# Nanobody substitutions against a bacterial acyl carrier protein

The starting design was a nanobody modelled against a helical face and neighbouring loops of a bacterial acyl carrier protein. Every structure here was predicted, and every binding verdict was computed from those structures rather than measured.

Target: MSTQDATAIEKVVIDTLVEIAPDIDPAELEPGVDLRQDLDIDSMDFLNFIIRLHERFAIEIPEEDYPRLSTVDGCVDYIRAKQPA

Starting nanobody, numbered sequentially rather than by an antibody scheme: QVKLQESGGGLVQPGGSLRLSCASSVPVSKIYIAGWYRQAPGKQRELVAGIDMFGRTKYADSVKGRFTISRDDAKNTVFLQMNSLTTEDTAVYYCNAILVVDYRPIDYWGQGTQVTVSS

Folding the sequences together gives this model.
Amino acid sequence: MSTQDATAIEKVVIDTLVEIAPDIDPAELEPGVDLRQDLDIDSMDFLNFIIRLHERFAIEIPEEDYPRLSTVDGCVDYIRAKQPA
Amino acid sequence: QVKLQESGGGLVQPGGSLRLSCASSVPVSKIYIAGWYRQAPGKQRELVAGIDMFGRTKYADSVKGRFTISRDDAKNTVFLQMNSLTTEDTAVYYCNAILVVDYRPIDYWGQGTQVTVSS
């Protein structure tokens, strides 16, 4: 797996998160920090984040997969696995 | 078609308890946020309690410590346990479910059930 692909995806994920929840300091985001439990992102903001990821990466994110997107690491791994060839 | 049916309302004395049920025609596991709202005469409908698909709960300040929301996937039902009721809790209580349909949050509402707290 390419480290550059993961880094590019991570940047877009973090940028998207800050757009949805502008109080977040991107310098404090660790890859394993839980967006909802540790950063206290509310349920509607989390949904908007999911919708924005769907739009930006052109991937389908069914509801059963939402728990896998609760960390930046989880988002990067999910997006890498789902991106069109 | 999503249908929500409340039950368990009624007349209760102050200090009493009631348990509201909201039966869902769709699997509760497909509900992104389930909630209970209430509306007293002359007031706006207000959130009482919510529970999301991750199990995270949220309560109005006026009911914290007295009310508990829960979901039972096996019964396709969302519950509101209401303890230590006061006359201020008298209202019509509505079940609400938010589903995500084609990346859009869609609200569904029950018809409401009356809760009356009176001595």

In CDR1, binder Y32 and I33 covered the helix carrying target S43, M44 and L47. In CDR2, D52 and R56 formed salt bridges with target R36 and D40 respectively, while F54 lay against target R36, F46, Y66 and P67. In CDR3, V100 and P105 touched target L47, and Y103 reached target I51, H54, E60 and I61.

## Round 1: positions 52 and 103

D to G at position 52 with Y to L at position 103 likely made a far poorer binder than the starting design. No reliable pose emerged. Glycine could not replace D52's salt bridge to target R36, nor leucine Y103's hydrogen bonds to target E60 and the I61 backbone. Either loss could have mattered.

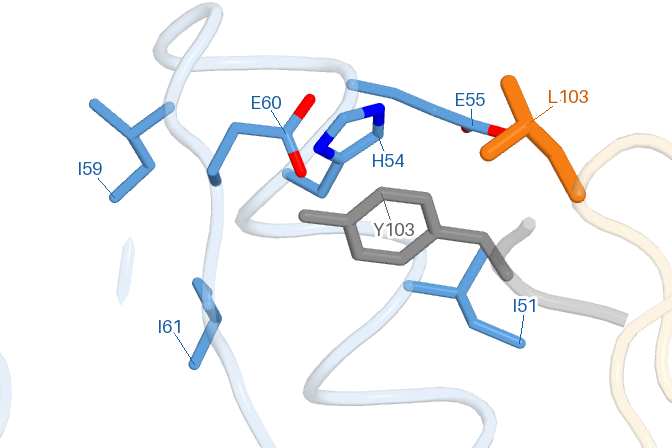
Y to L at position 103 near target I51, H54, E60 and I61, with the old side chain gray, the new one orange and target residues blue. Each close-up shows one of several predicted models, with close polar atoms joined by dashes; the text follows the consensus of the predictions, so the two can differ.

## Round 2: position 54

With F to L at position 54, the nanobody was predicted to bind much more loosely. Leucine still touched target R36, F46 and P67, and its backbone hydrogen-bonded to R36, but it lost Y66. Binder I33 also lost target M44. The site seemed to prefer a broad aromatic ring.

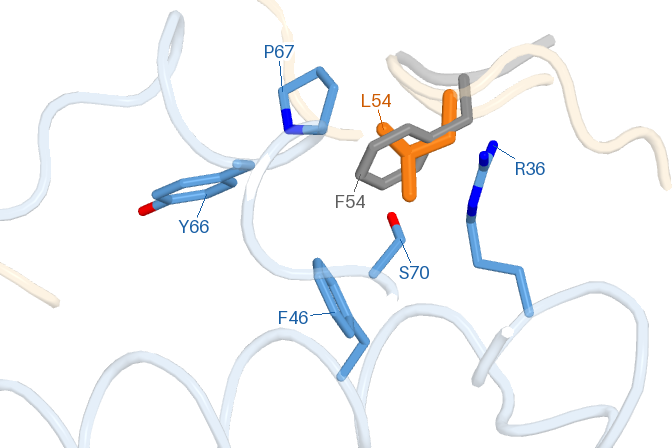
F to L at position 54 near target R36, F46, Y66 and P67.

## Round 3: positions 54 and 103

Against the working design, still the original, F to N at position 54 with Y to Q at position 103 likely lost heavily on binding. The complex could not be modelled confidently. Trading both rings for smaller amides probably removed too much nonpolar surface.

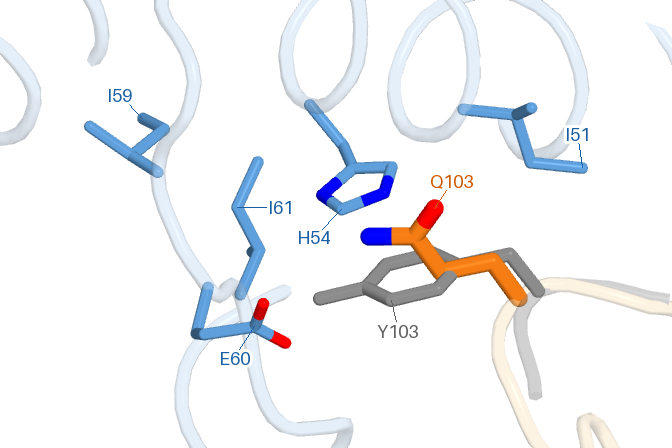
Y to Q at position 103, overlaid on the earlier pose near target I51, H54 and E60.

## Round 4: position 54

Between the working design and the variant with F to Y at position 54, neither was the better predicted binder. Tyrosine hydrogen-bonded to the target E63 backbone and kept P67, but lost R36, F46 and Y66. Gains and losses may have cancelled, and F54 stayed.

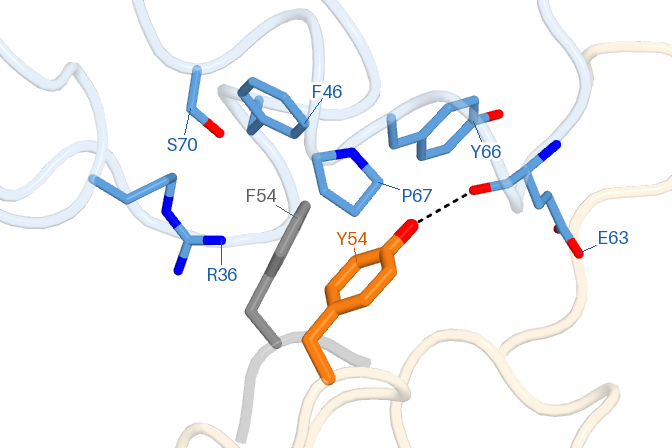
F to Y at position 54 near target R36, E63, Y66 and P67.

## Round 5: positions 52 and 56

For D to M at position 52 with R to H at position 56, predicted affinity fell sharply. No trustworthy placement was found. Neutral methionine and mostly uncharged histidine were poorly suited to sustain the salt bridges with target R36 and D40.

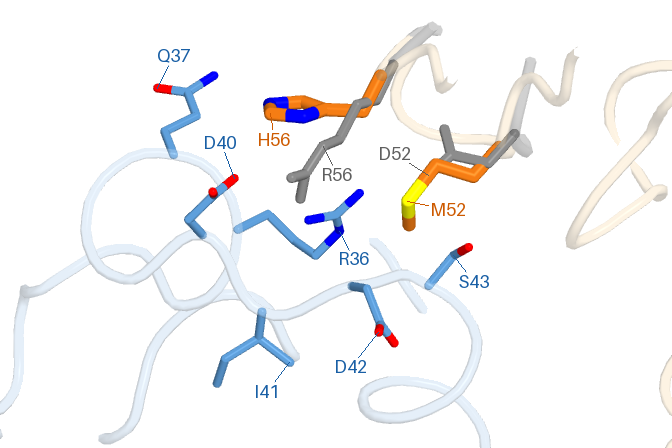
D to M at position 52 and R to H at position 56 near target R36, D40 and S43.

## Round 6: positions 33 and 103

As for I to V at position 33 with Y to R at position 103, modelled binding ended up far worse. The pose was uncertain. Valine offered less reach toward target M44, and arginine replaced the ring beside target I51 with a flexible, charged chain. Their effects could not be separated.

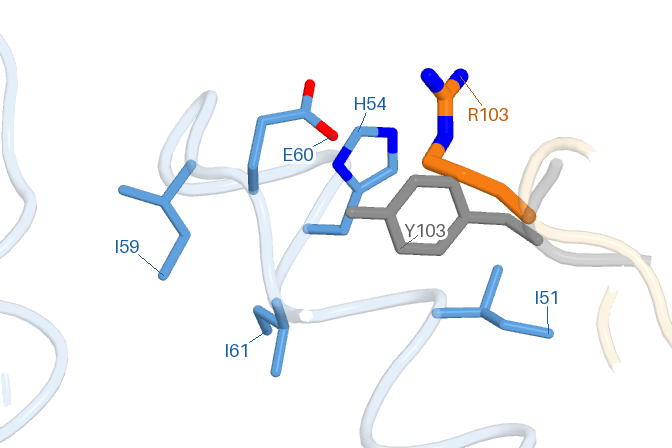
Y to R at position 103, overlaid on the earlier pose near target I51, H54 and E60.

## Round 7: position 54

F to E at position 54 likely gave a much poorer binder. It had no dependable pose. Although target R36 was nearby, a carboxylate presumably suited the nonpolar surface of target F46, Y66 and P67 poorly.

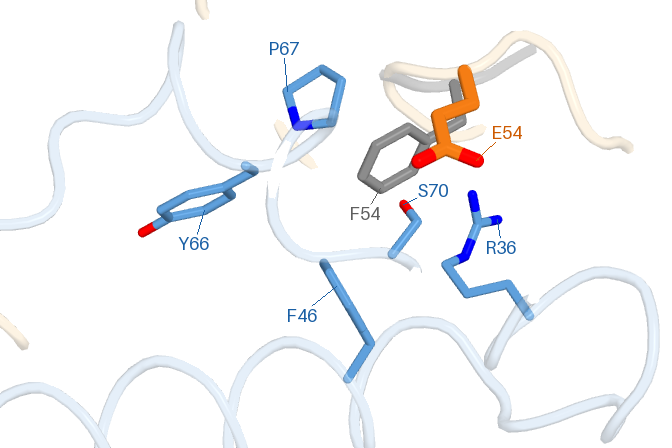
F to E at position 54, overlaid on the earlier pose near target R36, F46, Y66 and P67.

## Round 8: position 32

With Y to M at position 32, binding was expected to be far looser. No convincing complex formed in the model. Tyrosine had touched target S43, L47 and Y66 while hydrogen-bonding to the helix backbone, a combination methionine probably could not supply.

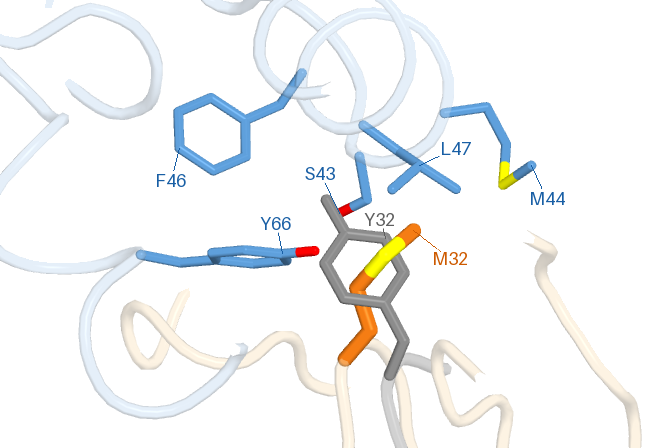
Y to M at position 32 near target S43, L47 and Y66.

## Round 9: positions 54 and 103

Against the working design, F to I at position 54 with Y to Q at position 103 likely lost by a wide margin. Placement was again unreliable. Keeping position 54 hydrophobic was not enough with glutamine at 103, though neither substitution could be blamed alone.

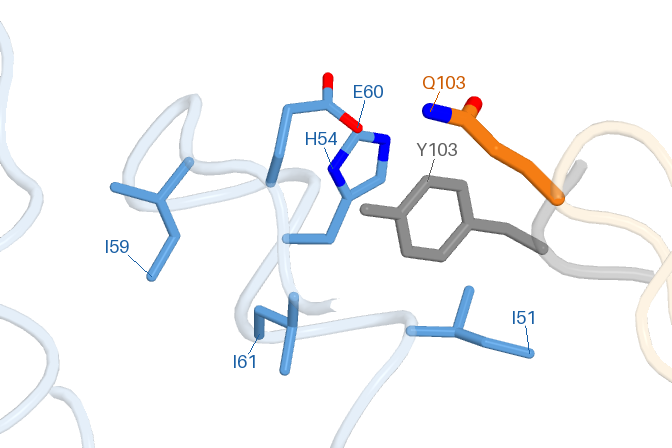
Y to Q at position 103, overlaid on the earlier pose near target I51, H54 and I61.

## Round 10: positions 100 and 105

Between the working design and the variant with V to I at position 100 and P to I at position 105, the working design was predicted to bind far better. The variant lacked a credible pose. Extra bulk may have crowded target L47, or losing proline may have loosened CDR3.

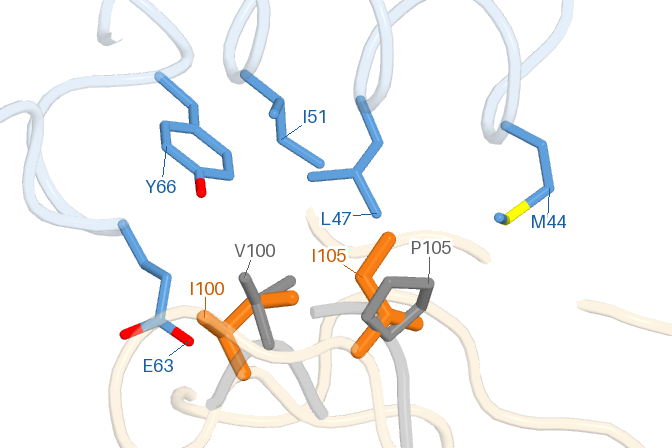
V to I at position 100 and P to I at position 105, overlaid on the earlier pose near target M44 and L47.

## Round 11: positions 33 and 56

For I to E at position 33 with R to K at position 56, predicted affinity rose. Glutamate gave up nonpolar contact with target S43 and M44 for a hydrogen bond to S43, while binder D52 lost its hold on that serine.

Lysine dropped arginine's hydrogen bonds to the target R36 and I41 backbone but kept the D40 salt bridge. It rested against R36 without the close approach of positive charges seen before, which may have eased repulsion. Both substitutions entered the working design.

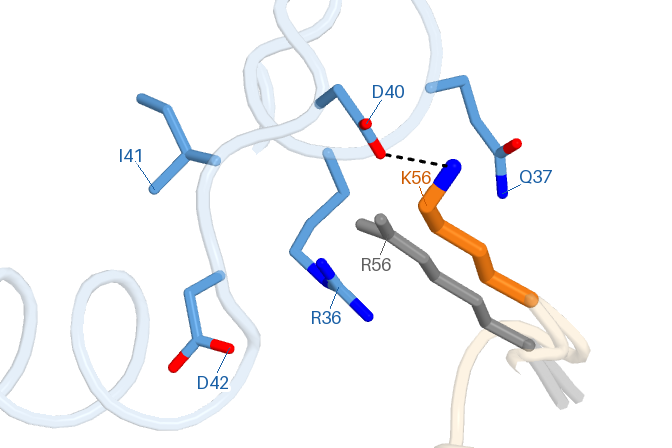
R to K at position 56 near target R36, D40 and I41.

## Round 12: position 32

As for Y to H at position 32, the nanobody ended up with worse predicted binding. Histidine kept its hydrogen bond to the target S43 backbone but lost L47 and Y66. The smaller ring apparently covered too little surface, so Y32 stayed.

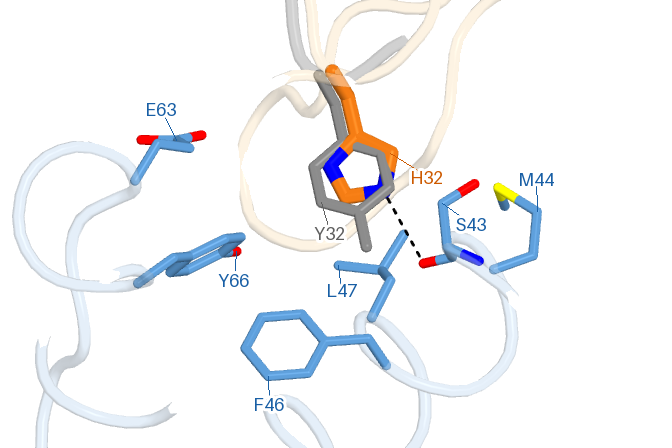
Y to H at position 32 near target S43, L47 and Y66.

## Round 13: position 33

E to I at position 33 likely made a better binder than the working design. Isoleucine again lay against target S43 and M44, and binder D52 regained its hydrogen bond to S43. This apparently outweighed losses elsewhere, including binder F54's contact with target F46.

The new working design kept I33 and K56. With isoleucine beating glutamate, round 11's gain pointed to the lysine.

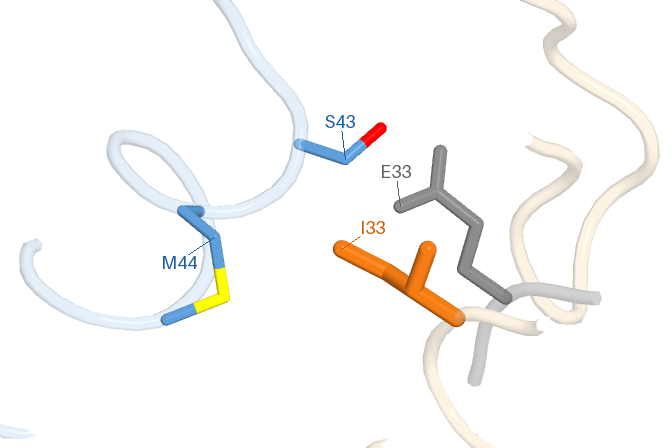
E to I at position 33 near target S43 and M44.

## Round 14: position 54

With F to Y at position 54, now alongside K56, the nanobody was predicted to bind more loosely. Tyrosine retained target R36, Y66 and P67 and added a hydrogen bond to the E63 backbone, so the contacts did not explain the decline. A substitution that tied in round 4 fared differently in this background.

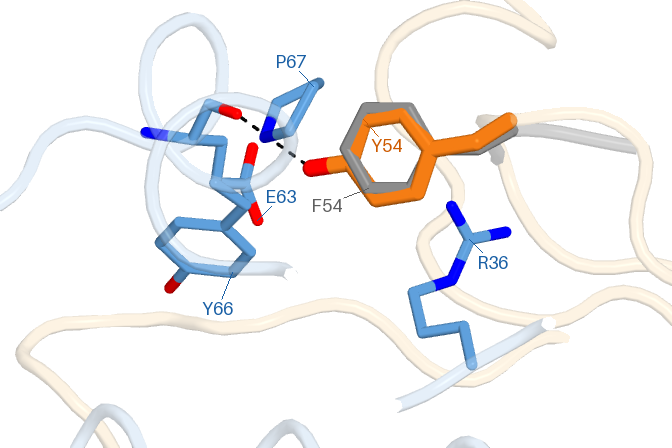
F to Y at position 54 near target R36, E63, Y66 and P67.

## Round 15: positions 56 and 100

Against the working design, K to L at position 56 with V to G at position 100 likely lost badly on binding. The nanobody moved on the target. Leucine touched target D42 instead of pairing with D40, glycine let go of target L47, and binder I98 and P105 lost target M44. Losing charge and nonpolar contact together may have unseated it.

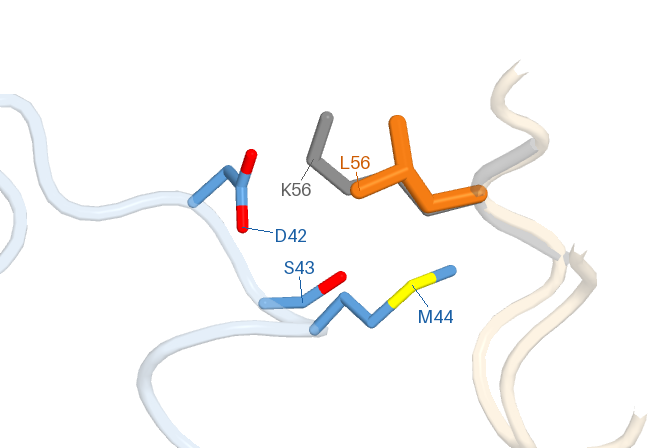
K to L at position 56 near target D42, S43 and M44, with the old binder overlaid on the new pose.

## Round 16: position 58

Between the working design and the variant with K to R at position 58, the working design was by far the better predicted binder. K58 had formed a salt bridge with target D42, whereas arginine made no lasting contact. Binder K56 also sat less closely against target D40, and binder I98 lost target M44. Side-chain shape seemed to matter as well as charge.

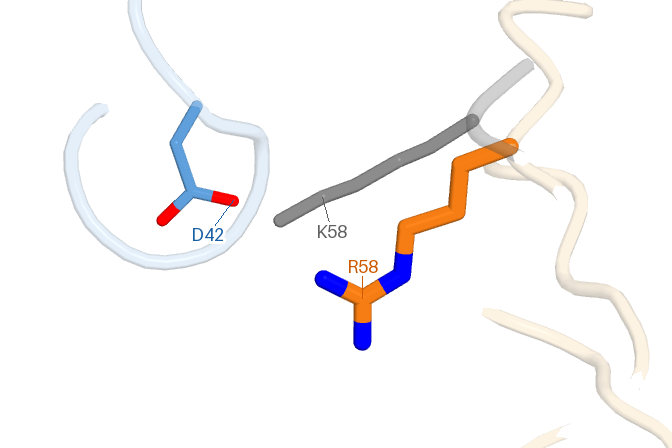
K to R at position 58 near target D42.

## Round 17: positions 32 and 52

For Y to N at position 32 with D to E at position 52, predicted affinity dropped steeply. No pose could be assigned with confidence. Asparagine lacked the ring spanning target L47 and Y66, and the longer glutamate may have fitted poorly between target R36 and S43.

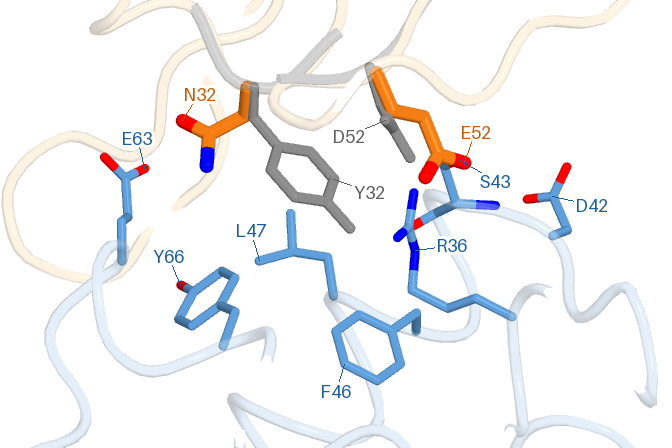
Y to N at position 32 and D to E at position 52, overlaid on the earlier pose near target R36, S43, L47 and Y66.

## The final design

The best design came from round 13: QVKLQESGGGLVQPGGSLRLSCASSVPVSKIYIAGWYRQAPGKQRELVAGIDMFGKTKYADSVKGRFTISRDDAKNTVFLQMNSLTTEDTAVYYCNAILVVDYRPIDYWGQGTQVTVSS

It differed from the start only by R to K at position 56, yet was predicted to bind far better, with a confidently modelled interface.

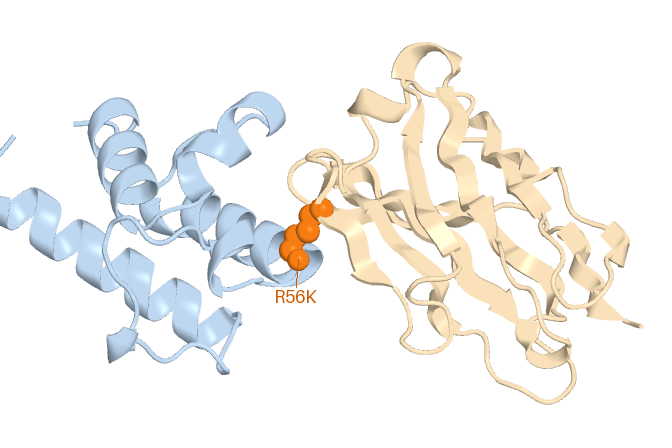
The final complex, with the target pale blue, the binder pale orange and the changed side chain as orange spheres.

## What this target wants

The predictions favored lysines at binder positions 56 and 58, facing target D40 and D42. Arginine did worse at each. They also favored tyrosine at 32 across target S43, L47 and Y66, isoleucine at 33 against target M44, and phenylalanine at 54 against target R36, Y66 and P67.

Binder D52 paired with target R36, Y103 combined ring contact with hydrogen bonding, and V100 and P105 covered target L47. These looked worth keeping, although they were only ever changed in double substitutions.

The predictions argued against smaller or nonaromatic side chains at binder positions 32 and 54, and against giving up nonpolar contact at 33 for a hydrogen bond.